Changes to a minibinder against a bacterial DUF4188 domain-containing protein

The target was a DUF4188 domain-containing protein from bacteria.

Target sequence: MVVTQARMSAEIDGDFVVFLIGVQVNRLWKIWKWAPVFAAMPRMLDELGKHPELGLLHARGHFGLNSALMVQYWRSFEQLQAYATSQSQAHLPAWKNFNKAIGSNGDVGIWHETYLVRAGEYETVYNNMPAYGLGIAGRLRPASGRRRTAKGRLNRGDGGDQPDL

Starting binder sequence: MSLREKFVEILRREIPDEKFVVYQVEDFLVLMIGNKVGMQQRGMIITLGVRSEEDREKFRRLFEKFMEEISQ

The predicted pose of the binder on its target:
């Protein structure tokens, strides 16, 4: 893991999408209800990695005590939606079982949040980090010049108040 | 012999006095001991319901032993 000992900021051309999807396992002993969902995630990510035209730019998984979160960066909402539709119809027999589990007794919780990000309407900072997050989905630049401040990184151009970052 | 069956054989040697459940979906393995869960996803070892580092290390060692033996 190569750490960049500097403040870096990520940039990406054009609009993009941040998709957060999370699962909470409320009944761990009911493995048959949640395991197929967890098993499908690496397979889907491997498929998407082999087919960049489908629109996934980068994804990262995080695991808590009884939960998982995946952060996904997509080229467009249309590509995200098209892939989600294909998974519900053809790819994951476990998806039908997962939906049933959510609706029946609270054994598995699921949530998602989708954010449509317009070009320039974001800012990022990575200090003493390897390539991470939007820095993998896009590219990294030194956080210098106009990029020293959050306002400068937001591509607003005014360079006004000094942010506390 | 399935990955589940290979893992069960290892577990019977490594934790002979413990009850466990092994579940398999394709190449995904889940190990439950009591109310604690470890799983292996493409070489990554993840735990659920595990609060102590001692228990996390136990799951790690069991899955690492499994991955070592299936590579032979």
């Amino acid at each position: 893991m190569v750490v960049t000992q500097a403040r870096m900021s990520a940039e990406i051309d054009g609009d993009f999408v941040v998709f957060l999807i999370g699962v909470q396992v409320n009944r761990l002993w009911k493995i048959w209800k949640w395991a197929p969902v967890f098993a499908a995630m690496p397979r889907m990510l491997d498929e998407l990695g082999k087919h960049p035209e489908l629109g996934l730019l980068h994804a990262r998984g995080h695991f808590g005590l009884n939960s998982a979160l995946m952060v996904q960066y997509w080229r467009s909402f249309e590509q995200l939606q098209a892939y989600a539709t294909s998974q519900s119809q053809a790819h994951l027999p476990a998806w039908k079982n997962f939906n049933k589990a959510i609706g029946s007794n609270g054994d598995v919780g699921i949530w998602h949040e989708t954010y449509l990000v317009r070009a320039g309407e974001y800012e990022t900072v990575y200090n003493n980090m390897p390539a991470y997050g939007l820095g993998i989905a896009g590219r990294l630049r030194p956080a210098s010049g106009r990029r020293r401040t959050a306002k400068g990184r937001l591509n607003r151009g005014d360079g006004g108040d000094q942010p506390d970052l | 012999m399935s990955l589940r069956e290979k893992f069960v054989e290892i577990l019977r040697r490594e934790i002979p006095d413990e009850k466990f459940v092994v579940y398999q979906v394709e190449d995904f393995l889940v190990l439950m001991i009591g109310n604690k869960v470890g799983m292996q996803q493409r070489g990554m070892i993840i735990t659920l319901g595990v609060r102590s580092e001692e228990d996390r290390e136990k799951f790690r060692r069991l899955f690492e032993k499994f991955m070592e033996e299936i590579s032979q």

All structures here were computed rather than measured, and every verdict on binding is a prediction drawn from a modeled interface.

The first step, p.Met32Ile, scored far below the starting binder, which remained the working design. Met32, on the binder's second strand, had rested against target Trp29 and Ile31, whereas the variant could not be placed reliably. Isoleucine is also hydrophobic, but it is shorter and branches next to the backbone, so methionine's reach and flexibility may have mattered.

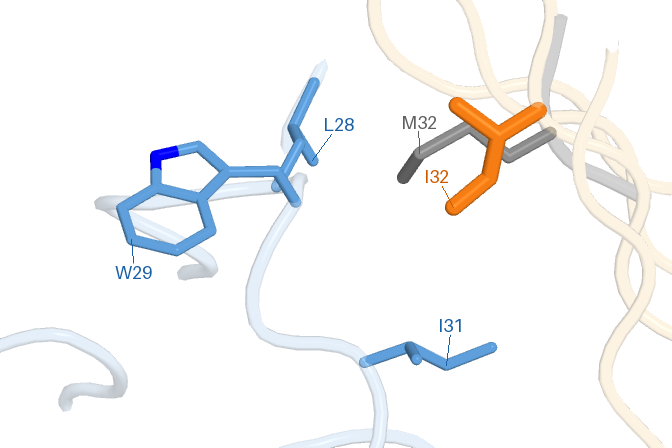
The p.Met32Ile change near target Leu28, Trp29 and Ile31, with the old side chain gray, the new one orange and target residues blue. Each close-up shows one of several predicted models, with close polar atoms joined by dashes; the text follows the consensus of the predictions, so the two can differ.

The change p.Phe28Trp was computed to be unfavorable. On the same strand, binder Phe28 had lain against Ala35, Phe38 and Ala39 of a target helix. The model gave no dependable arrangement for tryptophan, whose larger ring system may have been too bulky for this patch.

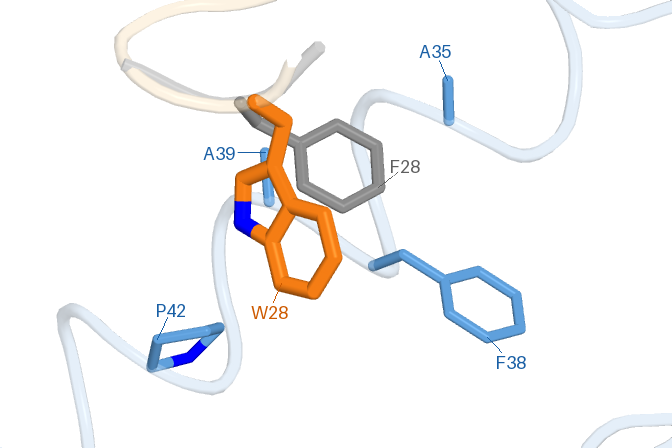
The p.Phe28Trp change beside target Ala35, Phe38, Ala39 and Pro42.

Next, p.Val25Leu + p.Phe28Lys + p.Val30Gln + p.Arg42His scored far below the working design and left the binding mode uncertain. Binder Val25 had touched target Ala39, binder Val30 had met target Ile31 and Trp34, and binder Arg42, in a loop, had leaned on target Pro42. Placing lysine and glutamine against a nonpolar helix face was a plausible cost, though no single change could be blamed.

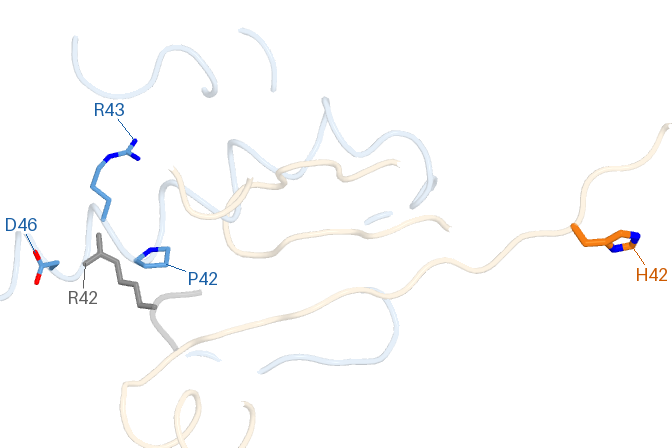
The p.Arg42His change, overlaid on the earlier design's pose, near target Pro42, Arg43 and Asp46.

With p.Leu48Phe, the binder scored about level with the working design, and leucine was retained. Leu48, on the binder's fourth strand, had contacted target Leu28, Trp34 and Asn66. Phenylalanine kept Leu28 and Asn66, gave up Trp34 and reached Phe38, Phe63 and Ser67. The site evidently had room for a ring, but the additional partners brought no clear predicted gain.

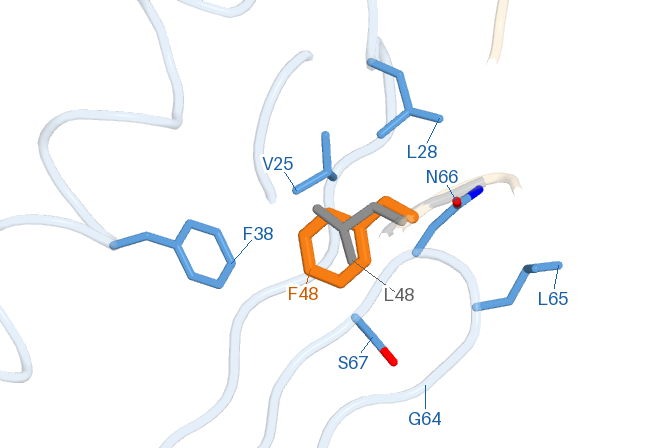
The p.Leu48Phe change among target Leu28, Phe38, Asn66 and Ser67.

The combination p.Phe28Tyr + p.Val30Ile + p.Met32Leu + p.Val37Ile was computed to be strongly unfavorable, with no trustworthy complex. The first three positions had lined the target's stretch from Trp29 to Ala39, while Val37, on the binder's third strand, had met target Leu28 and Trp34. Each replacement was conservative, so the result suggested that shape mattered here as well as hydrophobicity.

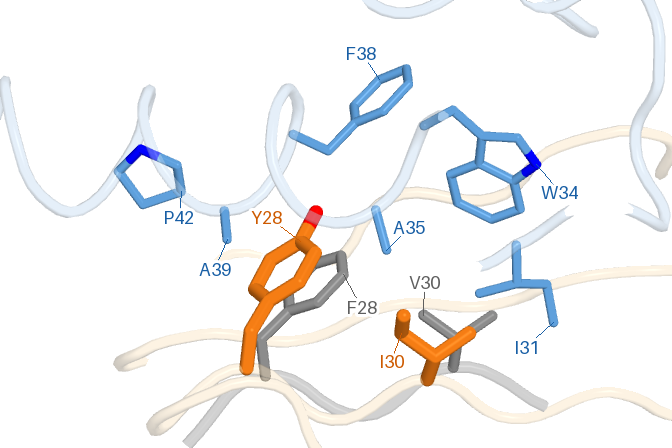
The p.Phe28Tyr and p.Val30Ile changes near target Ile31, Trp34, Ala35 and Phe38.

On its own, p.Tyr23Asp scored far below the working design. Tyr23, on the binder's first strand, had covered target Ile31, Trp32 and Ala35, and the variant had no well-defined position on the target. Aspartate removed a broad aromatic surface and put a charge beside nonpolar groups, either of which could explain the loss.

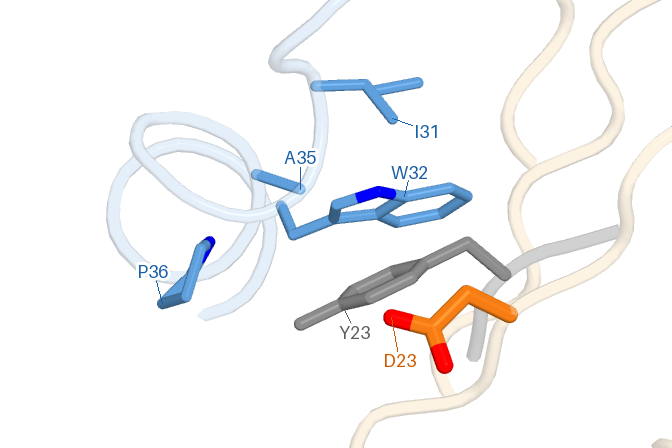
The p.Tyr23Asp change facing target Ile31, Trp32, Ala35 and Pro36.

The step p.Val25Phe + p.Gln41Tyr + p.Leu48His + p.Arg51Phe came out as highly unfavorable in the computation, and its placement was unresolved. Gln41, on the binder's third strand, had formed a hydrogen bond to the backbone of target Phe38 and touched Pro42. Binder Arg51, in a loop, had lain along target Leu65. Four new rings may have crowded the interface or disrupted that bond, but their effects could not be separated.

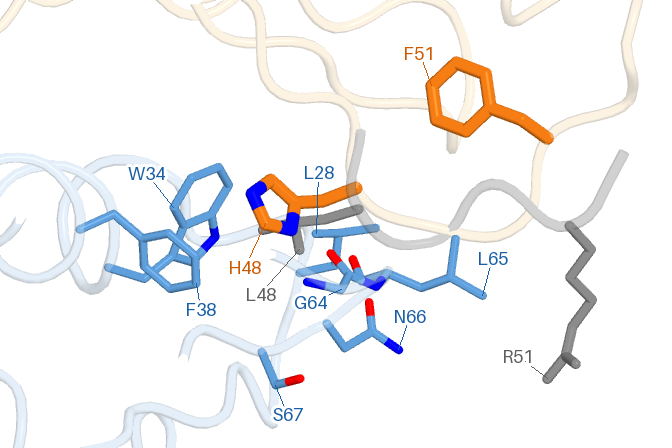
The p.Leu48His and p.Arg51Phe changes near target Leu28, Trp34, Leu65 and Asn66.

A binder carrying p.Tyr23Val + p.Phe28Leu + p.Asn35Arg + p.Thr47Phe scored far below the working design, without a credible docking arrangement. Two aromatic side chains facing the target helix became smaller. Binder Asn35 and Thr47, which had only grazed target Leu28 and Gly64 respectively, became larger. Losing Tyr23 was a possible cause, given the aspartate result, but this step could not judge any change individually.

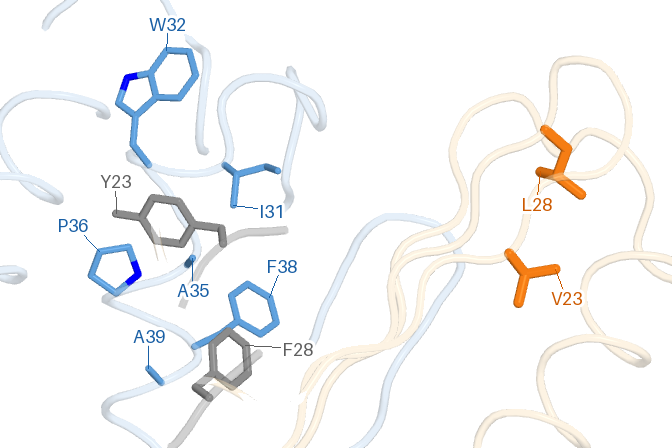
The p.Tyr23Val and p.Phe28Leu changes, superimposed on the earlier design's pose, near target Ile31, Trp32, Ala35 and Phe38.

For p.Phe28Lys + p.Gln41Tyr + p.Arg42Phe + p.Val50Ala, the computed effect was strongly unfavorable, and no reliable contacts emerged. Lysine again brought a charge to the nonpolar patch around target Phe38, and both polar binder residues beside target Pro42 became aromatic. Binder Val50 had made only marginal contact with target Leu65, making it a less obvious suspect.

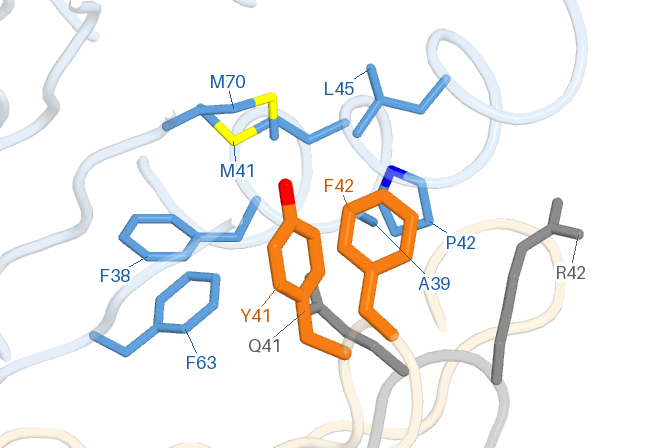
The p.Gln41Tyr and p.Arg42Phe changes near target Phe38, Ala39, Pro42 and Phe63.

The set p.Arg42Pro + p.Leu48Arg + p.Gly49Ala + p.Arg51Lys scored well below the working design, by a large margin, and did not settle convincingly on the target. Binder Gly49, in the loop after the fourth strand, had shared a backbone hydrogen bond with target Leu65. Alanine permits fewer backbone conformations and might have strained that bond. Arginine at binder position 48, next to target Leu28 and Trp34, was another likely burden.

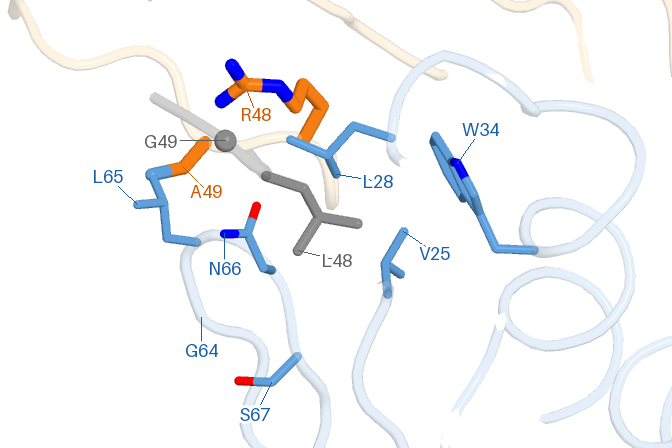
The p.Leu48Arg and p.Gly49Ala changes near target Leu28, Trp34, Leu65 and Asn66.

Together, p.Val21Ile + p.Glu26Arg + p.Arg42Glu + p.Leu48Met were computed to be very unfavorable, and the complex became uncertain. Binder Val21 had scarcely reached target Ile31, but Glu26, in a binder loop, had formed a salt bridge with target Arg43. The two charge reversals could have set arginine against target Arg43 and glutamate near target Asp46. Such repulsion seemed a likelier explanation than the two mild hydrophobic swaps.

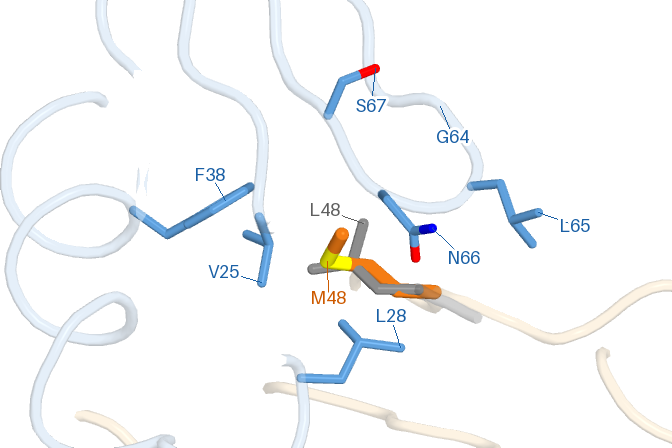
The p.Leu48Met change among target Leu28, Phe38, Leu65 and Asn66.

The single change p.Leu48Gln scored below the working design. Glutamine stayed against target Asn66, touched Leu65 and made a hydrogen bond to the backbone of Ser67, but it lost leucine's contacts with target Leu28 and Trp34. The new bond apparently did not repay the lost hydrophobic packing, a reading consistent with phenylalanine having been tolerated.

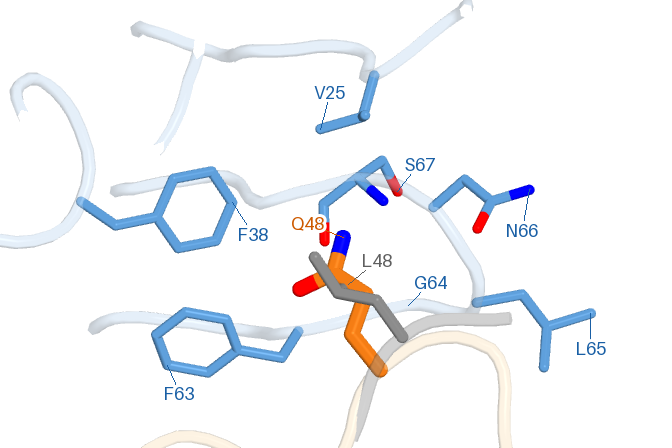
The p.Leu48Gln change beside target Leu65, Asn66 and Ser67.

Tested alone, p.Phe28Leu scored far above the working design and was carried forward. Leucine kept the same target partners, Ala35, Phe38 and Ala39, while new contacts appeared around it. Binder Val25 reached target Ala35, binder Gln41 met target Ala39, and binder Leu48 touched target Phe38. The smaller side chain probably let the sheet settle more snugly against the helix, which also fitted the setback with tryptophan. The same change had appeared in the eighth step, where its companions had evidently masked the benefit.

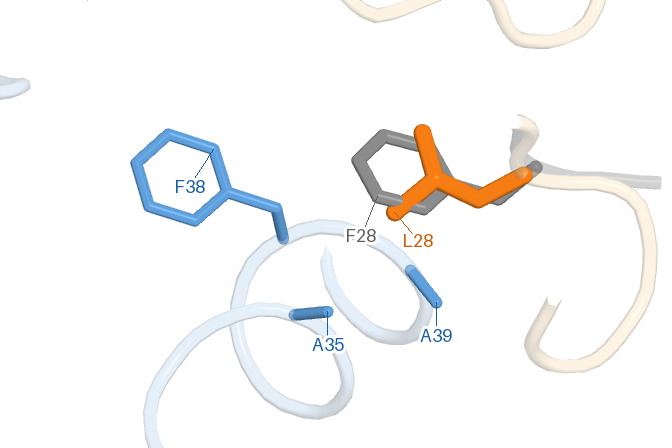
The p.Phe28Leu change against target Ala35, Phe38 and Ala39.

Added to that design, p.Glu26His + p.Gln40Met + p.Gln41Arg + p.Ile45Val were computed to be favorable, and all four entered the working design. Binder Gln41 had by then been touching target Ala39 and Pro42, with a hydrogen bond to the Ala39 backbone. Arginine gave up Ala39, kept Pro42 and formed a salt bridge with target Asp46. Binder His26 rested against target Arg43 in place of the former salt bridge, while positions 40 and 45 made no lasting target contact before or after. Binder Leu28 also lost target Ala35, and binder Val30 lost target Trp34. The new charge pair was an attractive explanation for the gain, but it was never tested alone.

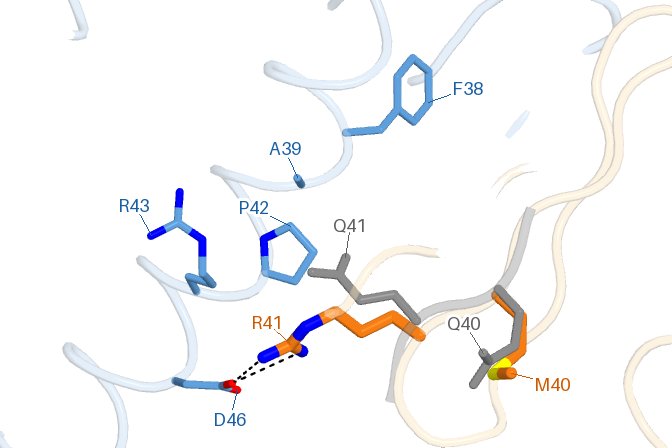
The p.Gln41Arg and p.Gln40Met changes near target Pro42, Arg43 and Asp46.

The step p.Leu28Ile + p.Arg41Trp + p.Ile46Val + p.Leu48Ile scored far below the new working design and yielded no secure binding mode. Tryptophan could not reproduce the salt bridge to target Asp46. The other three changes reshaped binder side chains that all touched target Phe38, including Ile46 on the fourth strand, which also met target Phe63. Either kind of disturbance could have contributed.

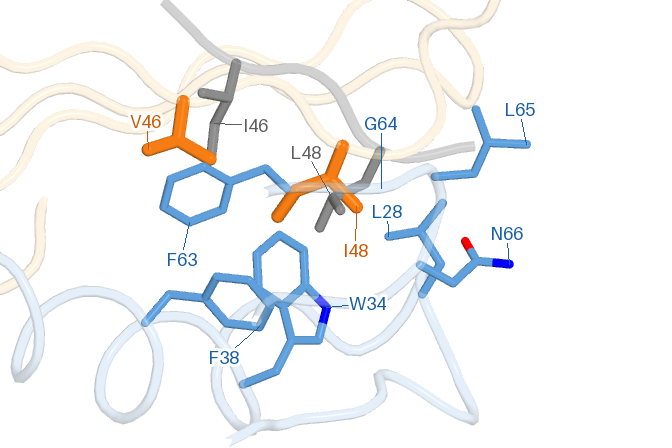
The p.Leu48Ile and p.Ile46Val changes near target Leu28, Trp34, Phe38 and Phe63.

Computation rated p.His26Glu + p.Met32Phe + p.Arg41Tyr + p.Leu48Glu as strongly unfavorable and left the variant's position in doubt. Glutamate at binder position 26 could in principle have paired with target Arg43 again. However, the binder also lost the arginine facing target Asp46, acquired a rigid ring beside target Trp29 and Ile31, and brought a charge to the largely hydrophobic site of its Leu48.

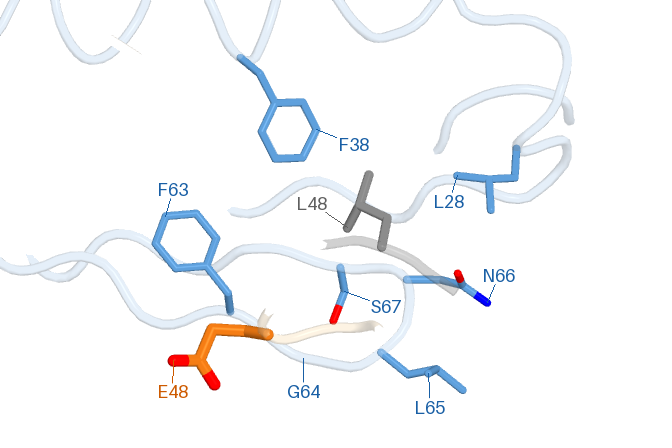
The p.Leu48Glu change, placed on the earlier design's pose, near target Leu28, Phe38, Phe63 and Asn66.

With p.Tyr23Ala + p.Val25Ala + p.Arg41Lys + p.Ile46Ala, the binder scored far below the working design and could not be docked with confidence. The alanines stripped away nonpolar surface that had met the target from Ile31 to Ala39 and at Phe63. Lysine preserved the positive charge at binder position 41, so lost packing seemed the more probable cause.

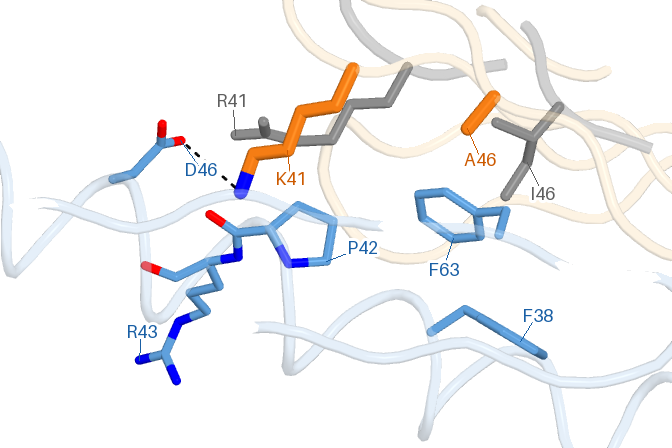
The p.Arg41Lys and p.Ile46Ala changes near target Phe38, Pro42, Asp46 and Phe63.

The change p.Asn35Val was computed to be strongly unfavorable, with no dependable complex. Binder Asn35 had merely brushed target Leu28, so its contacts did not explain the result. It sat in the loop between the second and third strands, and asparagine can adopt turn conformations that suit valine poorly, which suggested an effect on the binder's own shape.

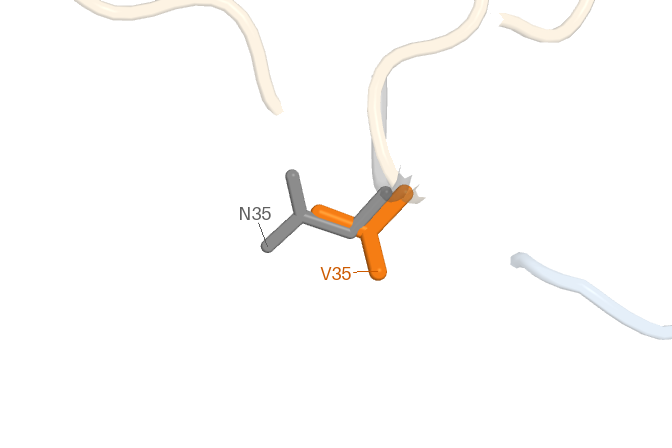
The p.Asn35Val change, overlaid on the earlier design's pose, with no target residue near enough to be drawn.

The combination p.Leu28Asn + p.Asn35Phe + p.Thr47Val + p.Arg51Glu scored far below the working design, and its interface was indeterminate. It put a polar amide against target Phe38 and Ala39, replaced the loop asparagine again, and reversed the charge of the binder residue lying on target Leu65. Binder Thr47 had only skimmed target Gly64 and Leu65. The individual costs remained unknown.

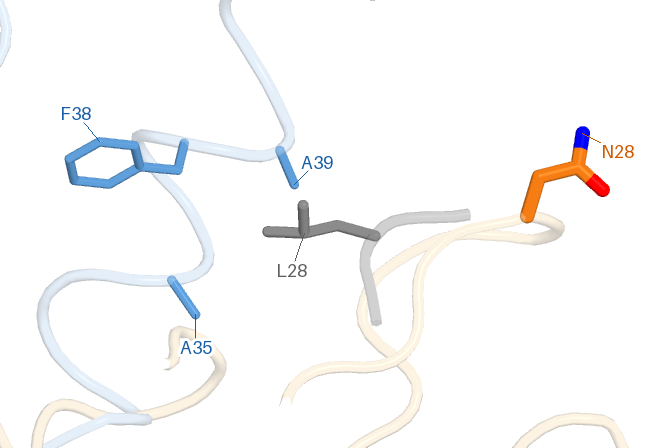
The p.Leu28Asn change, superimposed on the earlier design's pose, beside target Ala35, Phe38 and Ala39.

The best design overall came from the fourteenth step and carried p.Glu26His + p.Phe28Leu + p.Gln40Met + p.Gln41Arg + p.Ile45Val. It scored far above the starting binder, and its interface was predicted with confidence.

Final binder sequence: MSLREKFVEILRREIPDEKFVVYQVHDLLVLMIGNKVGMMRRGMVITLGVRSEEDREKFRRLFEKFMEEISQ

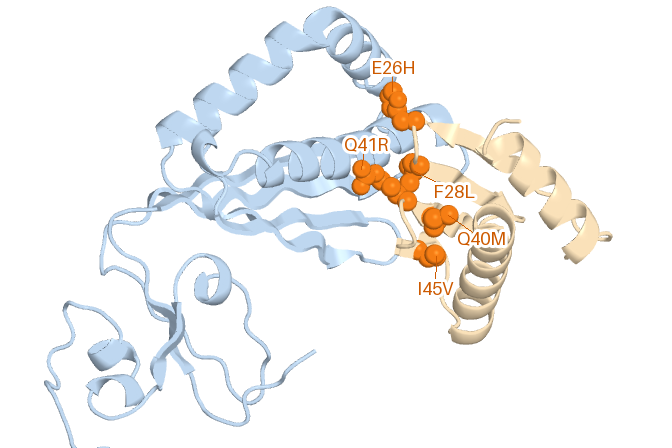
The whole final complex, with the target pale blue, the binder pale orange and side chains that differ from the start shown as orange spheres.

For this target, the predictions favored a binder sheet with closely fitted nonpolar side chains. The clearest preference was for leucine over a larger aromatic residue at binder position 28, against target Phe38 and Ala39. Around target Trp29, Ile31 and Trp32, they favored keeping the binder's aromatic Tyr23 and flexible Met32. Binder position 48 suited leucine or phenylalanine better than glutamine. Binder Val25, Val30, Val37, Met39, Met44 and Ile46 completed the hydrophobic face, although none was varied alone.

At the edges, the best model paired binder Arg41 and Arg42 with target Asp46, laid binder His26 on target Arg43, and used the backbone of binder Gly49 to hydrogen-bond with target Leu65 and Asn66. The predictions also favored keeping binder Asn35 despite its minimal contact. They argued against extra bulk at position 28, polar or charged groups on the hydrophobic face, and the assumption that similar hydrophobic residues were interchangeable.